# Fitting an antibody to a loop-rich site on a Frankia regulatory protein

This site on a regulatory protein from Frankia posed a mixed chemical problem. It consisted mostly of loops, where prolines and small nonpolar residues lay close to acidic and basic ones. An antibody Fv had to cover the nonpolar surfaces without burying charges or backbone groups that lacked a partner.

Target sequence: MRVIPVNETLLTNVVAVSTATPDVDLDGKPKANRDGLPVHVVQVAVTYNGDASLLKVKVAGEPPKVSVGVPVALVGLTGTQWAMTDRHGISWSAREIRPLPAAPPPAAPPAGKN

Starting Fv: VH: QVQLVQSGAEVKKPGSSVKVSCKASGYTFTKSYINWVRQAPGQGLEWMGEIRPGDGIIYYNEKFKAKATITADKSTSTAYMELSSLRSEDTAVYYCARAGKGPGYRFAYWGQGTTVTVSS VL: DIQMTQSPSSLSASVGDRVTITCRASQDVYKFLNWYQQKPGKAPKLLIYYADKLQSGVPSRFSGSGSGTDFTFTISSLQPEDIATYFCQQTMTLSYTFGGGTKVEIK

Folding the sequences together gives this model.
Amino acid sequence: MRVIPVNETLLTNVVAVSTATPDVDLDGKPKANRDGLPVHVVQVAVTYNGDASLLKVKVAGEPPKVSVGVPVALVGLTGTQWAMTDRHGISWSAREIRPLPAAPPPAAPPAGKN
Amino acid sequence: QVQLVQSGAEVKKPGSSVKVSCKASGYTFTKSYINWVRQAPGQGLEWMGEIRPGDGIIYYNEKFKAKATITADKSTSTAYMELSSLRSEDTAVYYCARAGKGPGYRFAYWGQGTTVTVSS
Amino acid sequence: DIQMTQSPSSLSASVGDRVTITCRASQDVYKFLNWYQQKPGKAPKLLIYYADKLQSGVPSRFSGSGSGTDFTFTISSLQPEDIATYFCQQTMTLSYTFGGGTKVEIK
Repeated sequence: MRVIPVNETLLTNVVAVSTATPDVDLDGKPKANRDGLPVHVVQVAVTYNGDASLLKVKVAGEPPKVSVGVPVALVGLTGTQWAMTDRHGISWSAREIRPLPAAPPPAAPPAGKN
Repeated sequence: QVQLVQSGAEVKKPGSSVKVSCKASGYTFTKSYINWVRQAPGQGLEWMGEIRPGDGIIYYNEKFKAKATITADKSTSTAYMELSSLRSEDTAVYYCARAGKGPGYRFAYWGQGTTVTVSS
Repeated sequence: DIQMTQSPSSLSASVGDRVTITCRASQDVYKFLNWYQQKPGKAPKLLIYYADKLQSGVPSRFSGSGSGTDFTFTISSLQPEDIATYFCQQTMTLSYTFGGGTKVEIK
């Protein structure tokens, strides 16, 4: 299985730590998927089992409208394993990176709180 | 120093073909894209296609895909573009160009141009 | 393909004038927008890349600005050697599209 689906509902503290930027090669050339759609990258902090990680999440098509520090949903998150002669890793992709609404502010404490 | 030197001007009859060369020096030929750009007389610039010589990846402008064949010879550090079935509207100056390193994708280095004239 | 609408198509100005040329992309090209100068009989010369970065060896009177779809190229004080045609180019998406060009002349 080269493309591995991820259960994104098990991730917590899912927060964009960058805006969407074009995915580029070493020459600065913008990348597109096999359908010719432009690919963008958002850096996303995630937590699983108490371990925080920073993912570079790729999305094709319209770039996500995200700001630094905004909570996001990673819709359709997948990992693609790659291997070279002396290196290997996982490339992360999502069908959509959706900004989430801000949580309601906590209820104000009663008057007289110190 | 990065240098791109193109083959000389060509005068051709309609229906013939021409192969323009672009000899590169001063950098690692296999690691950068070579781009081809045309300019018809009195006209603007049109991107025709690009090749990465190290792995042979080629992208064409769809407008020129049936007209142009882009190749590269790693042993001579030379890129080629062959134009087939020449017509009078193929009369133009043809440039090769190399991308620069750093942010953005831009044509930092250009050959001197090759004038191709197609006339009866 | 992304269309690049460059304006004006030509202009005439005096030595020392500030010259402004614009490019509008039909789609978001982020900062993947370059500016070239071309003199008659010569290959284009890169002046500005990535919307606002000055190419090595290019005089500081040349500048660029913008992102997304609207871009501006400026010559702060026009010099006689700046007579040329100027082209914008987007490189976000294949095919890499050039603007129609702006011919700059001295009065």

Numbering is sequential along each chain, with antibody residues marked VH or VL and all others belonging to the target. The structures and binding effects were all computed, so experiments might show something different.

At the start, VH Glu50 formed a salt bridge with target Lys29, while VH Tyr33 and VH Tyr105 lay against the same lysine. VL Tyr30 touched target Pro22, His40 and Pro63 and hydrogen-bonded to the histidine. VL Phe32 and VL Met92 covered target Pro22 and Pro30, with the phenylalanine also reaching Val24. Each trial was built on, and compared with, the best design so far, called the reference.

## Trial 1: aspartate in place of VH Gly102, tryptophan in place of VL Phe32, phenylalanine in place of VL Tyr96

These mutations were predicted to weaken binding greatly, and the starting design remained the reference. VH Gly102 had grazed target Asp27 and Gly28, so an aspartate may have met like-charge repulsion. Tryptophan may have crowded target Pro22, Val24 and Pro30, while VL Tyr96 lost its hydroxyl near Lys29. The variant could not be placed reliably, leaving its contacts unknown.

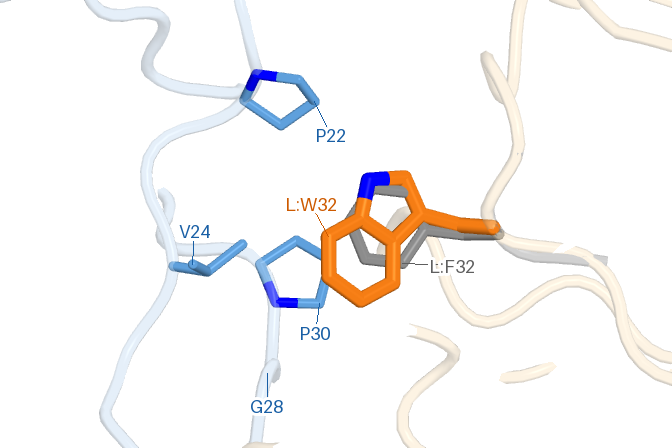
Tryptophan (orange) in place of VL Phe32 (gray), overlaid on the reference pose, with target Pro22, Val24, Gly28 and Pro30 (blue). In every panel, a dashed line is a polar contact in that particular model; the discussion ignores those that don't recur across predictions.

## Trial 2: aspartate in place of VH Tyr33, serine in place of VH Gly104

Predicted affinity rose, and both mutations entered the reference. In CDR-H1, the tyrosine's packing against target Lys29 gave way to a salt bridge from the aspartate. The serine in CDR-H3 only brushed target Asp27 and Gly28, as glycine had. Charge pairing was a plausible source of the gain, although the serine could also have altered the loop's shape.

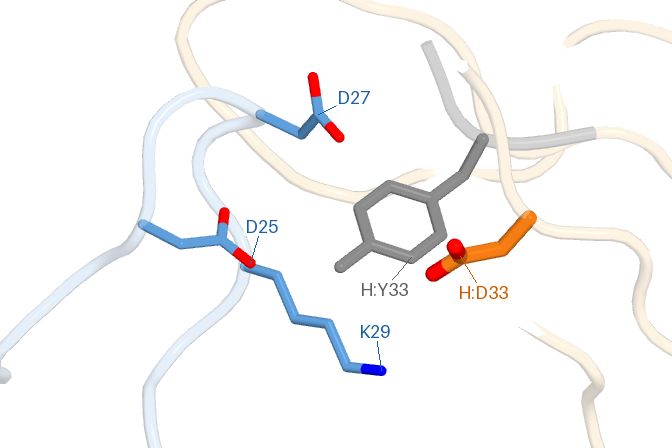
Aspartate in place of VH Tyr33, with target Asp25, Asp27 and Lys29.

## Trial 3: leucine in place of VH Pro103, tryptophan in place of VH Tyr105

A large predicted loss ruled out this CDR-H3 pair. The proline had lightly touched target Gly28, and the tyrosine had rested against Lys29. No dependable binding geometry emerged, but losing proline's backbone restraint or enlarging the ring beside the lysine could have disturbed the loop.

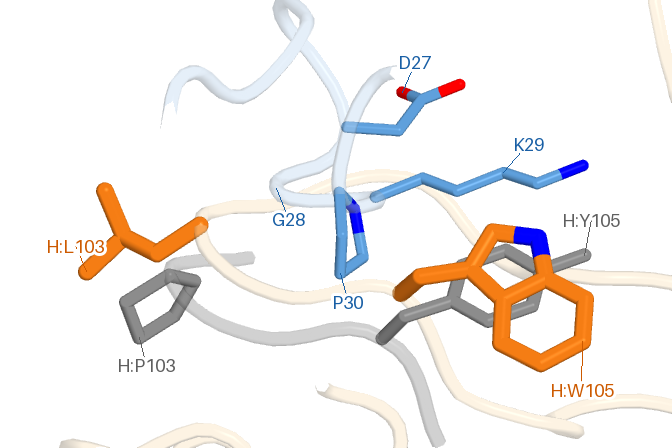
Tryptophan in place of VH Tyr105 and leucine in place of VH Pro103, with target Asp27, Gly28, Lys29 and Pro30.

## Trial 4: serine in place of VH Gly100, methionine in place of VL Tyr30

Predicted affinity fell steeply, and the reference stood. VL Tyr30 in CDR-L1 had covered target Pro22 and His40, and methionine could reproduce neither its flat ring nor its hydrogen-bonding hydroxyl. VH Gly100 had made no lasting contact, though it may have shaped CDR-H3. With the new complex uncertain, either mutation could have been responsible.

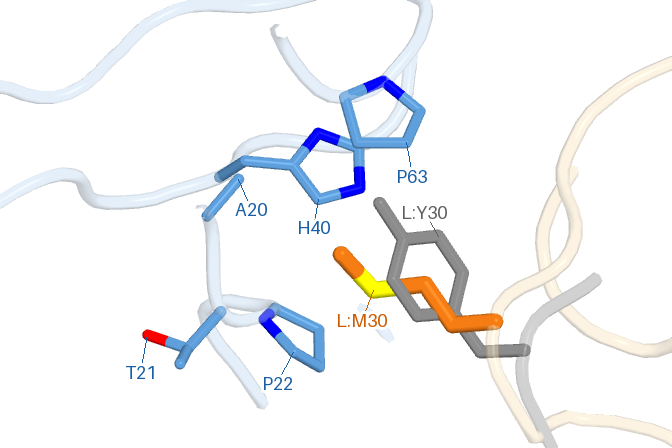
Methionine in place of VL Tyr30, with target Ala20, Thr21, Pro22, His40 and Pro63.

## Trial 5: asparagine in place of VH Asp33, valine in place of VH Gly102, glutamine in place of VL Phe32

This combination was predicted to weaken binding severely and was dropped. Asparagine removed a charge that had paired with target Lys29, and glutamine put a polar amide where a ring had covered Pro22, Val24 and Pro30. Valine added branching near target Asp27 and Gly28. Each was a plausible cost, though the resulting contacts were unresolved.

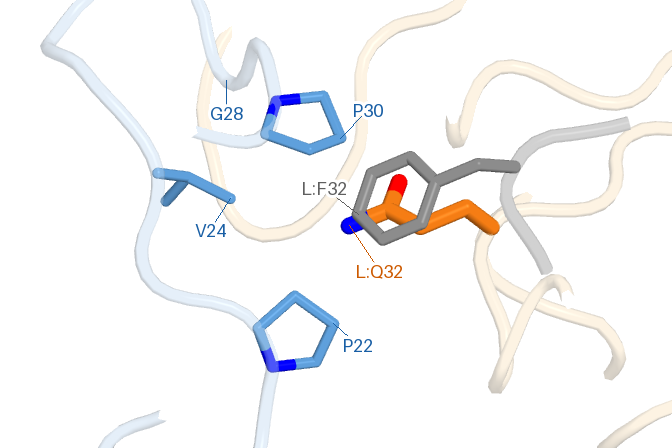
Glutamine in place of VL Phe32, with target Pro22, Val24, Gly28 and Pro30.

## Trial 6: arginine in place of VH Tyr59, glutamine in place of VH Tyr105, phenylalanine in place of VL Tyr30

The result was a large predicted loss, leaving the reference unchanged. Phenylalanine kept the ring of VL Tyr30 but presumably gave up its hydrogen bond to target His40. Glutamine removed an aromatic face from beside Lys29, whereas VH Tyr59 had held no steady contact. The variant found no convincing orientation, and the hydroxyl's importance could not be judged separately.

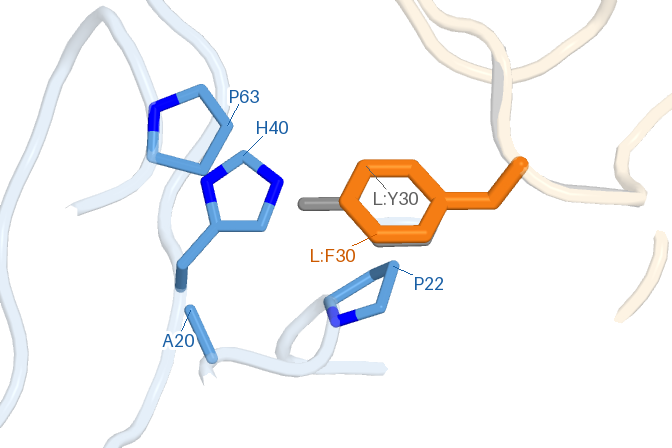
Phenylalanine in place of VL Tyr30, overlaid on the reference pose, with target Ala20, Pro22, His40 and Pro63.

## Trial 7: phenylalanine in place of VH Gly100, asparagine in place of VL Tyr96

Predicted affinity fell sharply, so neither mutation was kept. The glycine had lacked a stable target contact, and the tyrosine had only skimmed Lys29. Those contacts did not explain the loss, and the variant gave no trustworthy new ones.

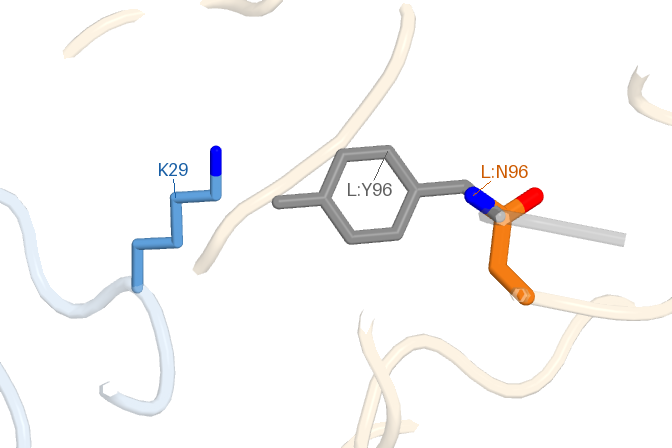
Asparagine in place of VL Tyr96, with target Lys29.

## Trial 8: tyrosine in place of VH Pro103, arginine in place of VL Tyr96

The pair brought a large predicted loss and was set aside. The original residues had made glancing contact with target Gly28 and Lys29, respectively. Arginine may have repelled the lysine, or tyrosine may have been too bulky for its place in CDR-H3, but the complex was too uncertain to tell.

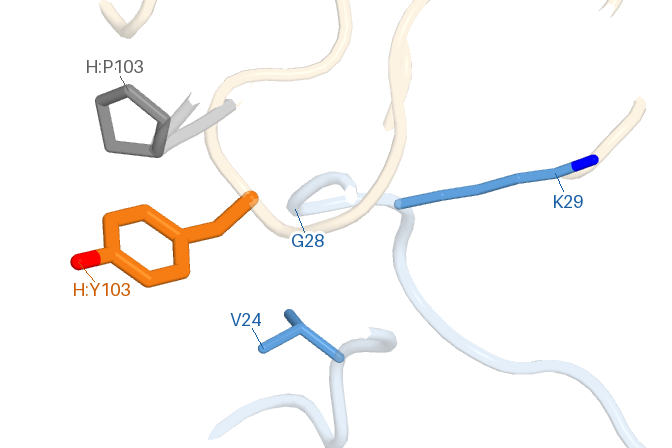
Tyrosine in place of VH Pro103, overlaid on the reference pose, with target Val24, Gly28 and Lys29.

## Trial 9: glutamate in place of VH Asp33, phenylalanine in place of VH Tyr59

Although conservative, these mutations were predicted to weaken binding greatly and were discarded. Glutamate kept the charge that had paired with target Lys29, but its extra length may have spoiled the geometry. VH Tyr59 had no persistent contact to lose. Without a reliable placement, the size of the effect remained unexplained.

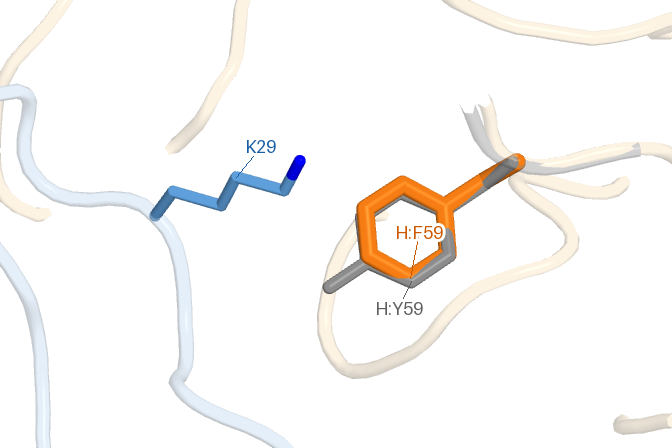
Phenylalanine in place of VH Tyr59, overlaid on the reference pose, with target Lys29.

## Trial 10: proline in place of VH Gly100, glutamine in place of VL Lys53, glycine in place of VL Met92

Predicted affinity fell far below that of the reference, which was retained. Of these residues, only VL Met92 in CDR-L3 had steadily engaged the target, at Pro22 and Pro30. Glycine left no side chain to cover those rings, and the new proline may have distorted CDR-H3. How the variant would sit was unclear.

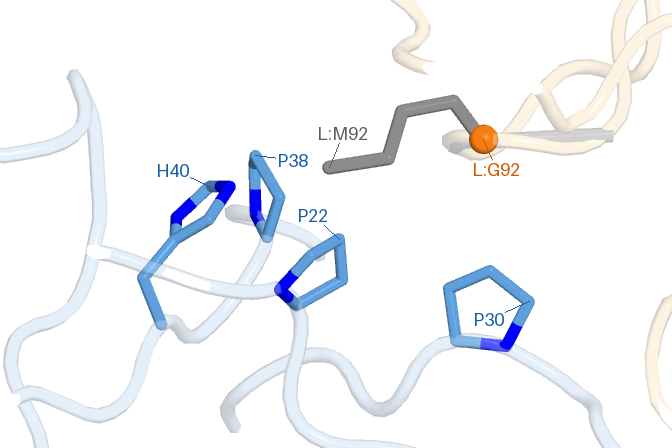
Glycine in place of VL Met92, overlaid on the reference pose, with target Pro22, Pro30, Pro38 and His40.

## Trial 11: tyrosine in place of VL Phe32, glycine in place of VL Met92

A large predicted loss followed, and neither mutation went forward. Both original side chains had lain against target Pro22 and Pro30, so removing one and adding a hydroxyl to the other may have undermined the nonpolar packing. Both variants with glycine here lacked a credible bound arrangement, though neither tested it alone.

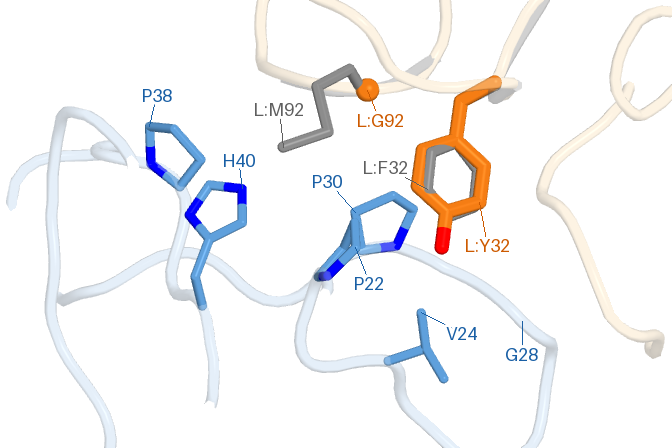
Tyrosine in place of VL Phe32 and glycine in place of VL Met92, overlaid on the reference pose, with target Pro22, Val24, Pro30 and Pro38.

## Trial 12: arginine in place of VH Gly102, lysine in place of VH Pro103

Together these mutations were predicted to strengthen binding, and the variant became the reference. Where proline had grazed target Gly28, VH Lys103 made a backbone-to-backbone hydrogen bond with Asp27. VH Arg102 only brushed Asp27, where glycine had brushed both Asp27 and Gly28.

Replacing proline freed the backbone and supplied an amide hydrogen, but leucine and tyrosine had done that too, in combinations that lost. Positive charge near the acidic target loop may therefore have contributed, although no salt bridge appeared at either position.

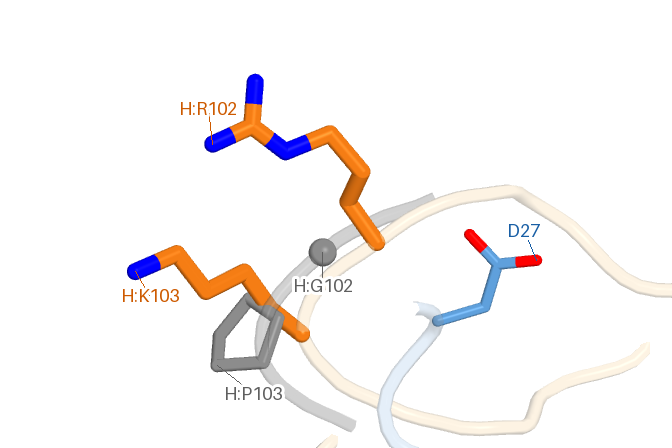
Lysine in place of VH Pro103 and arginine in place of VH Gly102, with target Asp27.

## Trial 13: arginine in place of VL Leu94, isoleucine in place of VL Tyr96

Predicted affinity fell heavily, and the reference held. In CDR-L3, the leucine had rested on target Gly36 and the tyrosine had just reached Lys29. The new contacts could not be established, but arginine may have brought positive charge too near that lysine, while isoleucine removed a ring and hydroxyl beside it.

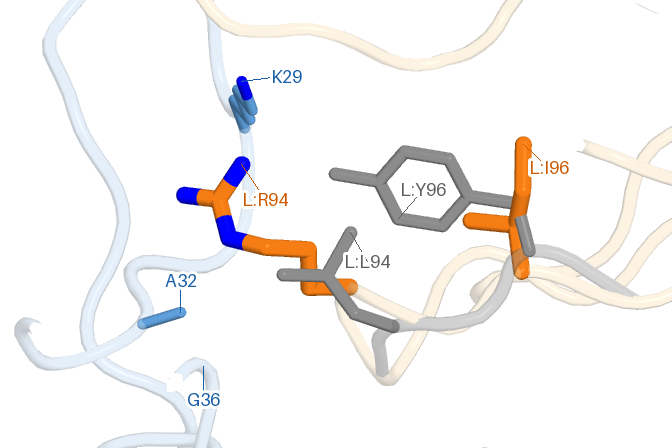
Arginine in place of VL Leu94 and isoleucine in place of VL Tyr96, overlaid on the reference pose, with target Lys29, Ala32 and Gly36.

## Trial 14: tyrosine in place of VH Asp33, glycine in place of VH Ser104, tyrosine in place of VL Leu94

A predicted gain carried all three mutations into the reference. VL Tyr94 kept the contact with target Gly36, extended onto Ala32 and hydrogen-bonded to Lys29. The unchanged VL Tyr96 also gained a hydrogen bond to that lysine.

The VH mutations reversed trial 2. VH Tyr33 again packed against target Lys29 at the expense of a salt bridge, and VH Gly104 lightly touched Asp27, Gly28 and Lys29. An acid at VH position 33 was thus dispensable in this setting, perhaps because VH Glu50 and the tyrosine hydroxyls satisfied the lysine's charge.

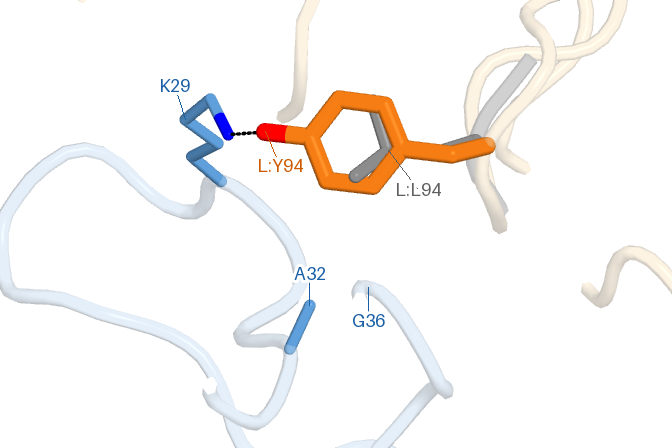
Tyrosine in place of VL Leu94, with target Lys29, Ala32 and Gly36.

## The resulting design and the target's preferences

Trial 14 gave the best design, with a large predicted gain over the start. Its net mutations were arginine in place of VH Gly102, lysine in place of VH Pro103 and tyrosine in place of VL Leu94.

Final Fv: VH: QVQLVQSGAEVKKPGSSVKVSCKASGYTFTKSYINWVRQAPGQGLEWMGEIRPGDGIIYYNEKFKAKATITADKSTSTAYMELSSLRSEDTAVYYCARAGKRKGYRFAYWGQGTTVTVSS VL: DIQMTQSPSSLSASVGDRVTITCRASQDVYKFLNWYQQKPGKAPKLLIYYADKLQSGVPSRFSGSGSGTDFTFTISSLQPEDIATYFCQQTMTYSYTFGGGTKVEIK

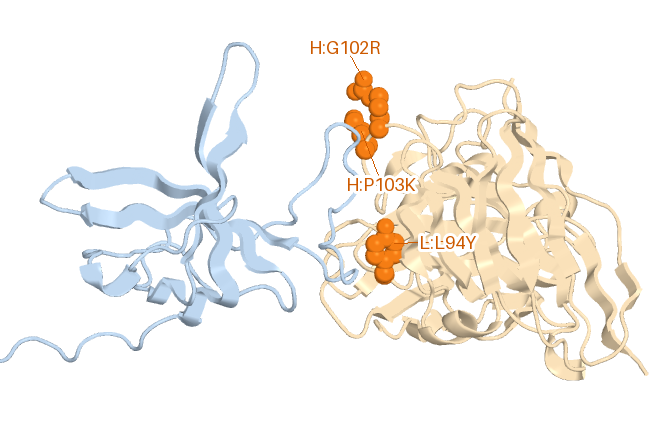
The final complex, with the target pale blue, the Fv pale orange and side chains that differ from the start as orange spheres.

In this confidently modelled interface, the predictions favored surrounding target Lys29 with an acid at VH Glu50, rings at VH Tyr33 and VH Tyr105, and hydroxyls at VL Tyr94 and VL Tyr96. They also favored nonpolar cover for target Pro22 and Pro30 from VL Phe32 and VL Met92, with VL Tyr30 offering both a ring and a hydrogen bond to His40. Near target Asp27, they favored a basic CDR-H3 tip with its backbone available for bonding. VL Thr93 added packing on target Pro38, and VH Tyr59 touched Gly36 and hydrogen-bonded to the backbone of Asn33.

Because every trial combined mutations, the cautions about individual positions remained inferences. The predictions disfavored combinations that put arginine in CDR-L3 near target Lys29, placed an acid at VH position 102, stripped or polarized the cover over the target prolines, or replaced VH Gly100, VH Tyr59, VH Tyr105, VL Tyr30, VL Phe32 or VL Tyr96.